The target is a DUF2249 domain-containing protein.

Target sequence: MSNEGKIVELDLRQMPPFERHDKIFEIWESLKPGEAIRIINDHNPKPLHYQFDVEQKGKYEWIDEQSGPKDWIAKIKRI

Starting antibody Fv, numbered sequentially along each chain: VH: QVQLVQSGAEVKKPGASVKVSCKASGYNFAVYYYHWVRQAPGQGLEWMGYINPLFGTTKYNEKFKGKATMTSDTSASTAYMELSSLRSDDTAVYYCARHRASKRSFDYWGQGTTVTVSS VL: DIVMTQSPSTLSASVGDRVTITCKASQSVGKFFAWYQQKPGKAPKLLISDASRLQSGVPSRFSGSGSGTEFTLTISSLQPDDFATYFCQQNRNYPYTFGQGTKLEIK

Co-folded model of the target and the binder:
């Protein structure tokens, strides 16, 4: 039996824009390998995905759980 | 090699404005935070605010709201800070500094820009 | 605002000495904490991130410890290049705040 790691869910839609990025990375740095953050966003998180590809290449897995048109849900797993 | 190069020293009269630039090289400009830090003569370091170019977000120290305006130009790999309505107590060295999204310590700093405000 | 208080404000020491600088935060900052070194006419330089992580290129005689509200910077054997002003910083909450600085002088 595989054990799924902890998933921390963060709903960005009710947060001020300047807090969103800080909070995402605060949670990310607290994750152990196998754990994930799930974000719920009101627009396409393409800039965030780009940032992970630049800074965290080979250390994350990105899974789009919902791709709009109203809400975007992505799970970002720490490897 | 990572570098932040700031614009040169400025001498201004009270009431004028100044725009300081901070040009990045040797890395991907857009994915870092750019902070501005003031150091008045003989004084310590004071955080003024930041811009995050990738997300287009800013945060100002309330002390500098209305005084400082922070912008960026990703195509020029440059962050800017404009100081308005200059007063003599705005005389200081102004530093830009960066940090990565995942670490909040300022790992690289510009050389500083001296702004002198005198009648 | 989180007030960062360094002690001492000035420290006189000789080459080879072990020195300790302390910094207290007015409320917990966890490990969101850094130390910087500044020499006259120069930009600050990052020494320690995350309270205890030595920045690449910083000599191993520098070390940082602490979490929450109390932090220390230790230089195990002082060298001539280490005479400078040292600043602590919290980066937990906006506004980010620095300590007032500790000037390390040759005795």

All structures and outcomes here are computed predictions, not measurements, and real binding may differ.

The first variant combines heavy-chain Leu54→Asn / light-chain Arg92→Glu. The leucine, in CDR-H2, rests against target Pro47, Tyr50 and Gln51, while the arginine, in CDR-L3, forms a salt bridge with target Glu26. The calculation favors the pair, and both replacements are carried forward. Asn54 stays against target Pro47 and hydrogen-bonds to its backbone and to Gln51. Glu92 has no steady partner, and heavy-chain Tyr33 loses target His21. The new hydrogen bonds probably outweigh these losses, although this variant does not separate the replacements.

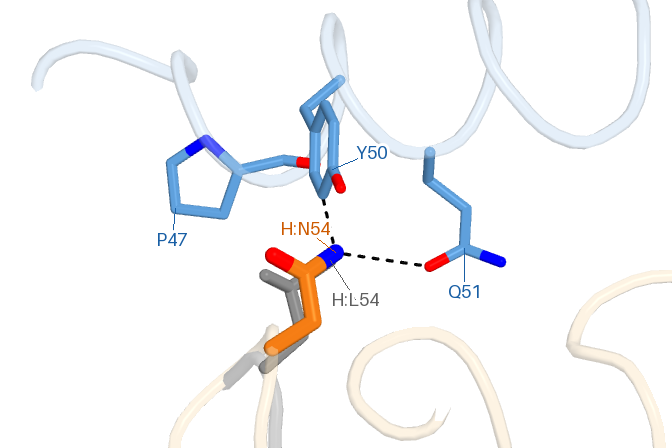
Heavy-chain Leu54→Asn, with the old side chain in gray, the new one in orange, and target Pro47, Tyr50 and Gln51 in blue. Dashes in these pictures mark polar contacts in a single prediction; the text goes by what most predictions agree on, which may be fewer bonds.

Heavy-chain Tyr50→Val / Ser102→Asn alters a CDR-H2 tyrosine that grazes target Phe18 and a CDR-H3 serine that touches target Glu29 and hydrogen-bonds to Glu55. This variant is strongly disfavored relative to the best design so far. The antibody cannot be placed reliably on the target, so contacts offer no explanation.

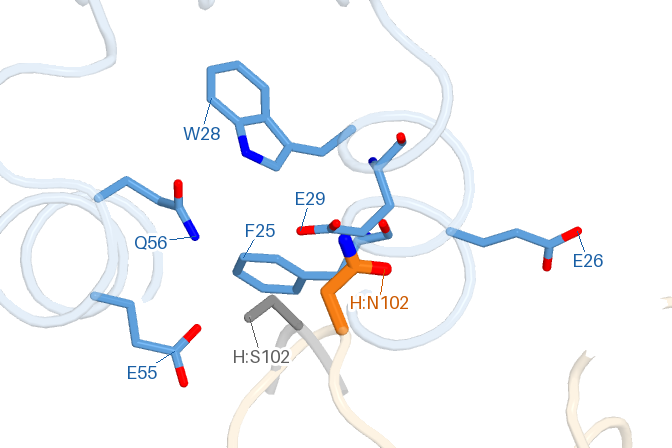
Heavy-chain Ser102→Asn, overlaid on the earlier pose, near target Phe25, Glu29 and Glu55.

In heavy-chain Tyr33→Phe / Phe55→Leu, the original CDR-H1 tyrosine hydrogen-bonds to target Asp22, and the CDR-H2 phenylalanine sits among target His21, Pro47, Leu48 and Gln51. The calculation heavily disfavors the combination and again gives no dependable complex. Loss of the hydroxyl at position 33, the ring at 55, or both could be responsible.

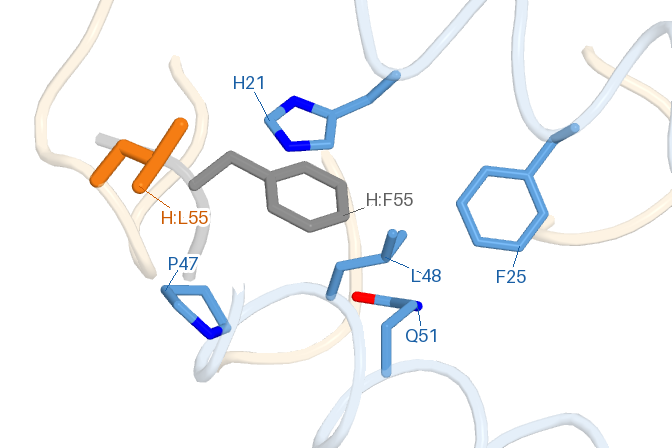
Heavy-chain Phe55→Leu, overlaid on the earlier pose, with target His21, Pro47, Leu48 and Gln51.

Heavy-chain His99→Arg replaces a CDR-H3 residue that has no lasting contact with the target. It is favored by the calculation and joins the best design so far. Arg99 forms a salt bridge with target Asp22, which loses its hydrogen bond from heavy-chain Tyr33. Elsewhere, heavy-chain Ser102 gains target Phe25 and heavy-chain Thr57 leaves target Pro17. Arginine's length and positive charge likely let it engage a carboxylate that histidine does not reach.

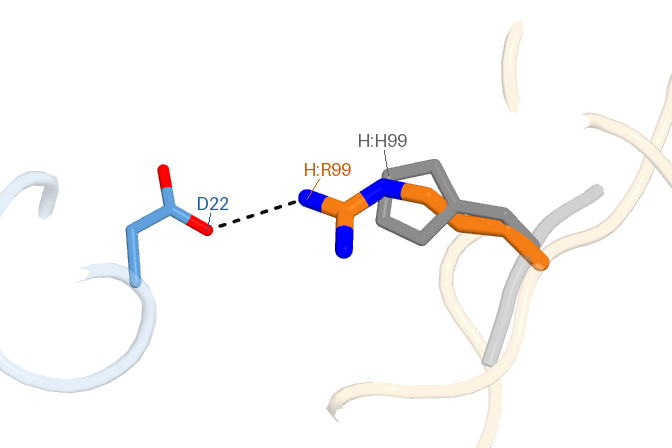
Heavy-chain His99→Arg beside target Asp22.

The next variant is heavy-chain Tyr50→His / Arg100→Lys / Ser102→Asn. The tyrosine only brushes target Phe18, whereas Arg100, in CDR-H3, holds target Glu55 through a salt bridge and a hydrogen bond to its backbone. Ser102 also bonds to that glutamate and lies against target Phe25 and Glu29. The set is disfavored by a wide margin. His50 makes no stable contact, Lys100 scarcely reaches Glu55, and Asn102 hydrogen-bonds to Glu29 instead. Heavy-chain Ala101 also loses its backbone bond to Glu55, suggesting that a conserved positive charge is not enough to preserve this network.

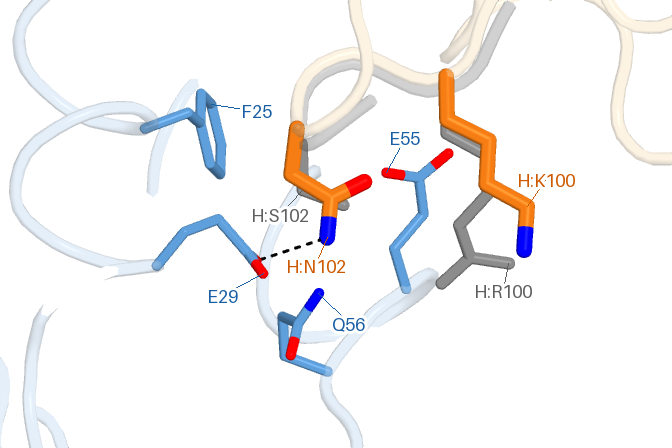
Heavy-chain Arg100→Lys / Ser102→Asn with target Phe25, Glu29, Glu55 and Gln56.

Heavy-chain Asn54→Leu / Arg100→Pro exchanges the asparagine bonded to target Pro47 and Gln51 and the arginine paired with target Glu55. The calculation strongly disfavors it. Leu54 lies against target Pro47, Tyr50 and Gln51 without hydrogen bonds, and Pro100 makes only marginal contact with Glu55. Heavy-chain Tyr33 regains target His21, but this apparently does not offset the loss of polar contacts at both sites.

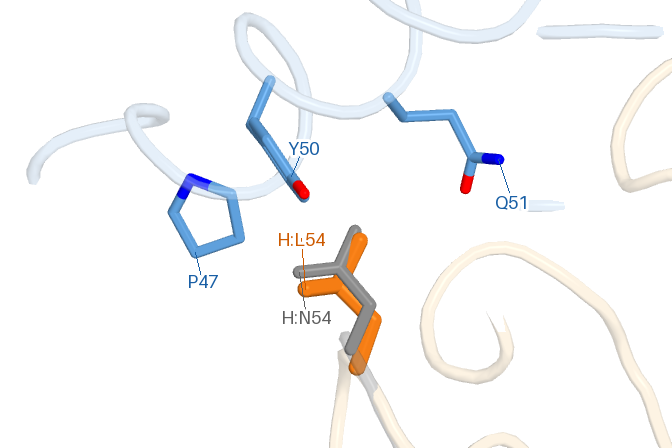
Heavy-chain Asn54→Leu near target Pro47, Tyr50 and Gln51.

Heavy-chain Ala30→Ile enlarges a CDR-H1 residue with no steady target partner. The result is neither favored nor disfavored, and alanine stays in the best design so far. Ile30 reaches target Tyr50, but this extra nonpolar contact seems to add little by itself.

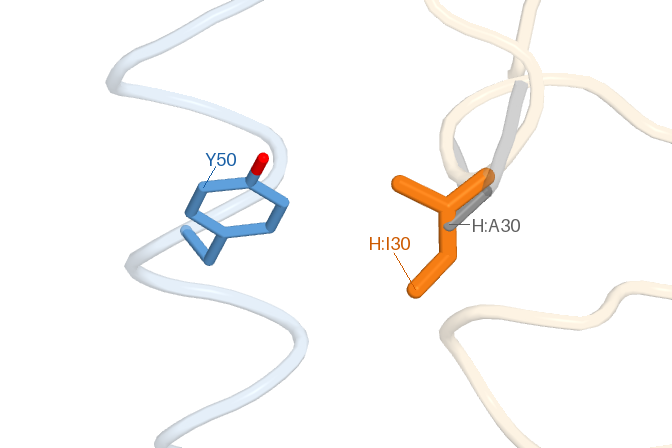
Heavy-chain Ala30→Ile beside target Tyr50.

Heavy-chain Asn54→Leu is then made alone, replacing the amide that bonds to the target's Pro47 backbone and to Gln51. It is sharply disfavored. Leucine again settles against target Pro47, Tyr50 and Gln51, and the neighboring heavy-chain Phe55 loses contact with Gln51. With the replacement isolated, the likely reading is that this site rewards hydrogen bonding over nonpolar contact from a side chain of similar size. It also supports Asn54 as the source of the first variant's gain.

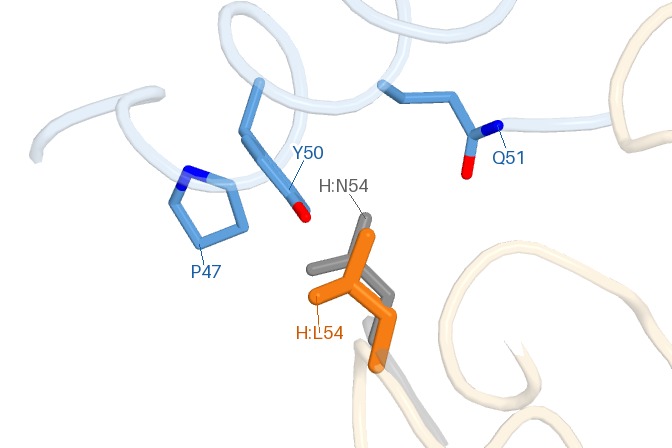
The single replacement heavy-chain Asn54→Leu with target Pro47, Tyr50 and Gln51.

Heavy-chain Phe55→Val puts a short, branched side chain in place of the ring contacting target His21, Pro47, Leu48 and Gln51. The calculation disfavors this by a large margin. Valine only skims His21 and Pro47. Heavy-chain Tyr50 gains a hydrogen bond to the backbone of target Phe18, while heavy-chain Ser102 loses target Glu29. Valine is probably too small to span the helical surfaces that the ring connects.

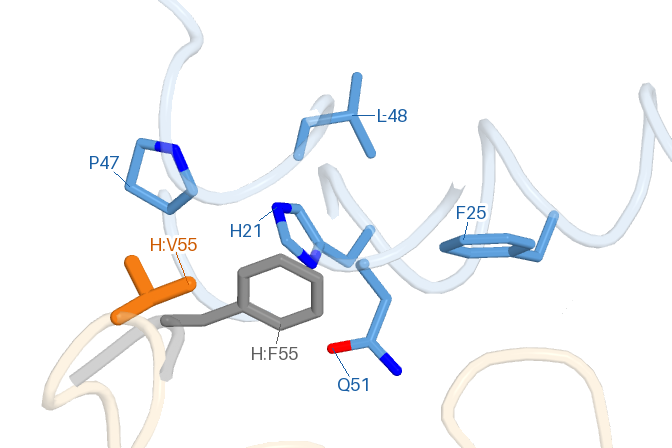
Heavy-chain Phe55→Val among target His21, Phe25, Pro47, Leu48 and Gln51.

Heavy-chain Arg99→Tyr changes the residue that forms the salt bridge with target Asp22. This variant is heavily disfavored, and its placement on the target is too uncertain for contacts to be read. Like the original histidine, tyrosine offers a ring in place of a flexible, positively charged side chain, and its bulk may be an added difficulty.

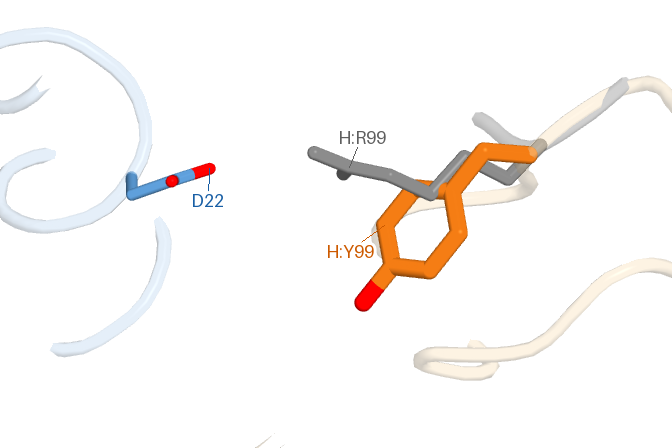
Heavy-chain Arg99→Tyr, overlaid on the earlier pose, beside target Asp22.

Heavy-chain Phe55→Thr / Thr58→Leu replaces the ring lodged among target His21, Pro47, Leu48 and Gln51, along with a CDR-H2 threonine that lightly touches target Phe18. The calculation disfavors the pair. Thr55 retains only Pro47, Leu58 remains marginal, and heavy-chain Ser102 loses target Glu29. Meanwhile, heavy-chain Thr57 settles against target Pro17 and Phe18, and heavy-chain Tyr50 bonds to the Phe18 backbone. These gains may explain why the penalty is milder than with valine at position 55.

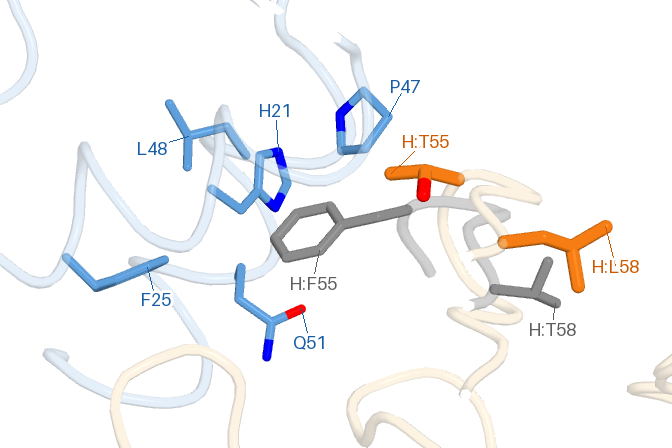
Heavy-chain Phe55→Thr / Thr58→Leu with target His21, Pro47, Leu48 and Gln51.

Light-chain Tyr94→Ser shortens a CDR-L3 residue that leans on target Asp22 and hydrogen-bonds to it. The replacement is disfavored. Serine keeps a hydroxyl but makes no consistent contact, presumably because the tyrosine ring is needed to carry that group as far as the aspartate.

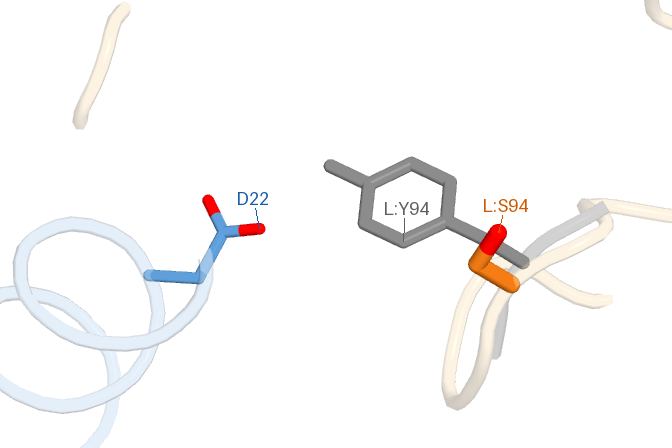
Light-chain Tyr94→Ser beside target Asp22.

Heavy-chain Arg100→Pro / Ser102→Thr alters two residues that hydrogen-bond to target Glu55, the arginine also through a salt bridge. The calculation strongly disfavors this combination. Pro100 has no steady contact, and Thr102 stays against target Phe25 and Glu29 but releases Glu55, as does the backbone of heavy-chain Ala101. Proline removes the charge and may also reshape the loop, though its share of the loss cannot be separated from threonine's.

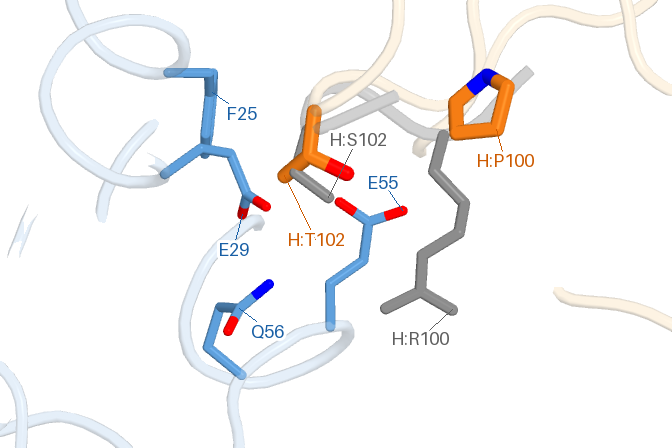
Heavy-chain Arg100→Pro / Ser102→Thr with target Phe25, Glu29, Glu55 and Gln56.

Heavy-chain Ala30→Ile / heavy-chain Thr58→Ser / light-chain Glu92→Arg changes three residues, of which only the threonine touches the target, faintly, at Phe18. Favored by the calculation, this variant becomes the best design so far, with all three replacements retained. Ile30 meets target Tyr50, Ser58 still just grazes Phe18, and Arg92 restores the starting salt bridge with target Glu26. That bridge is a plausible contributor, since Ile30 alone made little difference, but neither Arg92 nor Ser58 is tested separately.

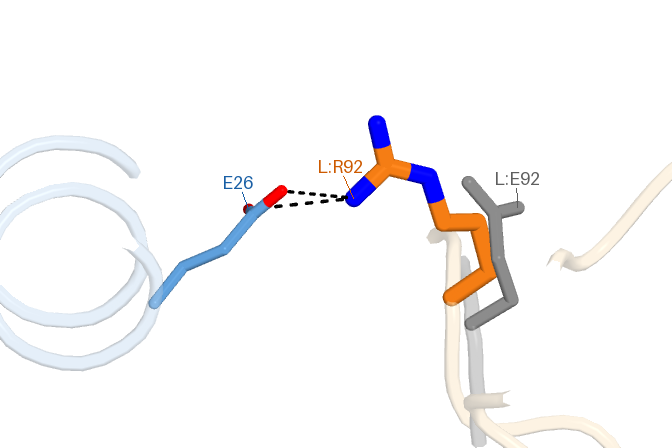
Light-chain Glu92→Arg beside target Glu26.

In heavy-chain Asn54→Leu / heavy-chain Phe55→Ser / light-chain Tyr94→Asp, the original heavy-chain pair covers target His21, Pro47, Leu48 and Gln51, while the tyrosine touches target Phe18 and bonds to Asp22. The variant is strongly disfavored. Leu54 makes contact without hydrogen bonds, Ser55 hardly reaches Pro47, and Asp94 has no stable partner. Heavy-chain Val31 also loses target Gln51, and heavy-chain Arg100 its bond to the backbone of target Glu55. Several losses probably add up, and the new carboxylate may be repelled by target Asp22.

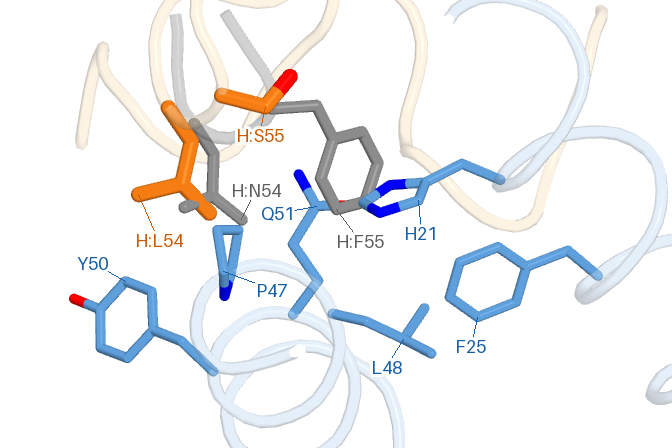
Heavy-chain Asn54→Leu / Phe55→Ser with target His21, Pro47, Leu48, Tyr50 and Gln51.

Heavy-chain Phe55→His / Lys59→Ile / Ala101→His replaces the ring between target His21 and Pro47, a CDR-H2 lysine lying on target Phe18, and a CDR-H3 alanine against target Phe25 and Gln51. The calculation heavily disfavors the set. Ile59 and His101 keep their predecessors' contacts, and His101 adds a hydrogen bond to His21. However, His55 only brushes Pro47, and heavy-chain Asn54 loses its hold on that proline. Disruption of this patch is a likely cause, whether from the smaller, more polar ring at 55 or the added bulk at 101.

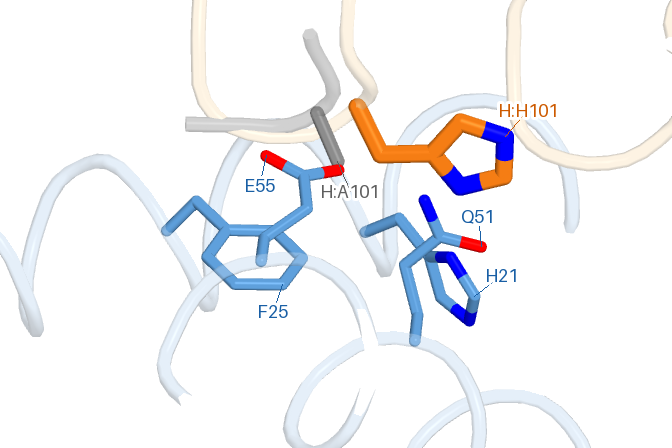
Heavy-chain Ala101→His with target His21, Phe25, Gln51 and Glu55.

Heavy-chain Lys59→Val / Lys103→Asn replaces the lysine on target Phe18 and a CDR-H3 lysine that forms a salt bridge with target Glu29. It is disfavored by a wide margin. Val59 still touches Phe18, but Asn103 has no steady partner, and light-chain Tyr94 sits less closely against target Asp22. Losing the bridge and two positive charges opposite an acidic surface is a reasonable explanation.

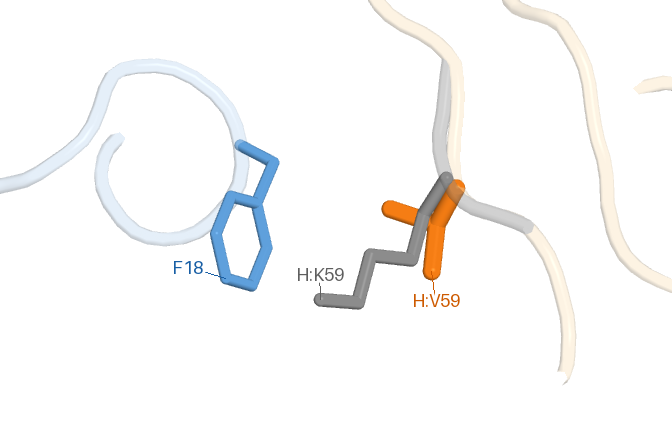
Heavy-chain Lys59→Val beside target Phe18.

The best design overall is the one produced by heavy-chain Ala30→Ile / heavy-chain Thr58→Ser / light-chain Glu92→Arg. It differs from the start by heavy-chain Ala30→Ile / Leu54→Asn / Thr58→Ser / His99→Arg, with the light chain back at its starting sequence. The calculation strongly favors it over the start and predicts its interface with confidence.

Final sequence: VH: QVQLVQSGAEVKKPGASVKVSCKASGYNFIVYYYHWVRQAPGQGLEWMGYINPNFGTSKYNEKFKGKATMTSDTSASTAYMELSSLRSDDTAVYYCARRRASKRSFDYWGQGTTVTVSS VL: DIVMTQSPSTLSASVGDRVTITCKASQSVGKFFAWYQQKPGKAPKLLISDASRLQSGVPSRFSGSGSGTEFTLTISSLQPDDFATYFCQQNRNYPYTFGQGTKLEIK

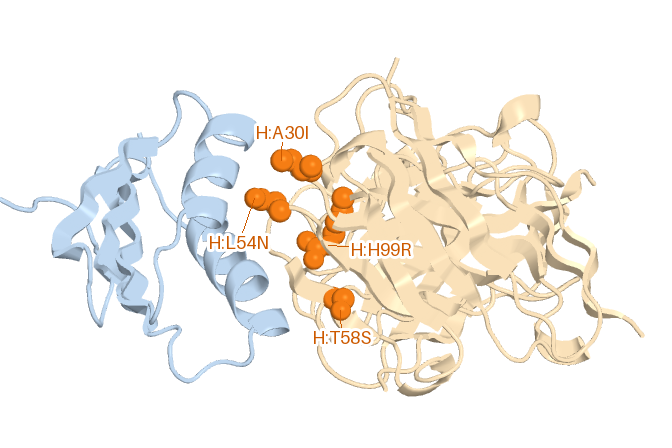
The final complex, with the target in pale blue, the antibody in pale orange and side chains that differ from the start as orange spheres.

Against this target, the predictions favor long, positively charged side chains facing the acidic helical residues: heavy-chain Arg99 for target Asp22, heavy-chain Arg104 and light-chain Arg92 for target Glu26, heavy-chain Lys103 for target Glu29, and heavy-chain Arg100 for target Glu55. The small heavy-chain residues Ala101 and Ser102 complete the hydrogen bonding to Glu55. Around target Pro47 and Gln51, the preference is for a hydrogen-bonding amide at heavy-chain position 54 beside a large nonpolar ring at 55, while light-chain position 94 benefits from tyrosine's reach to target Asp22.

Single replacements support the choices at heavy-chain 54, 55 and 99 and light-chain 94, whereas the others rest on combined variants or modelled contacts alone. The predictions argue against leucine at heavy-chain 54, smaller or polar residues at 55, tyrosine at 99 and short side chains at light-chain 94. They also disfavor combinations that loosen CDR-H3's hold on target Glu29 or Glu55, even when the replacements look conservative.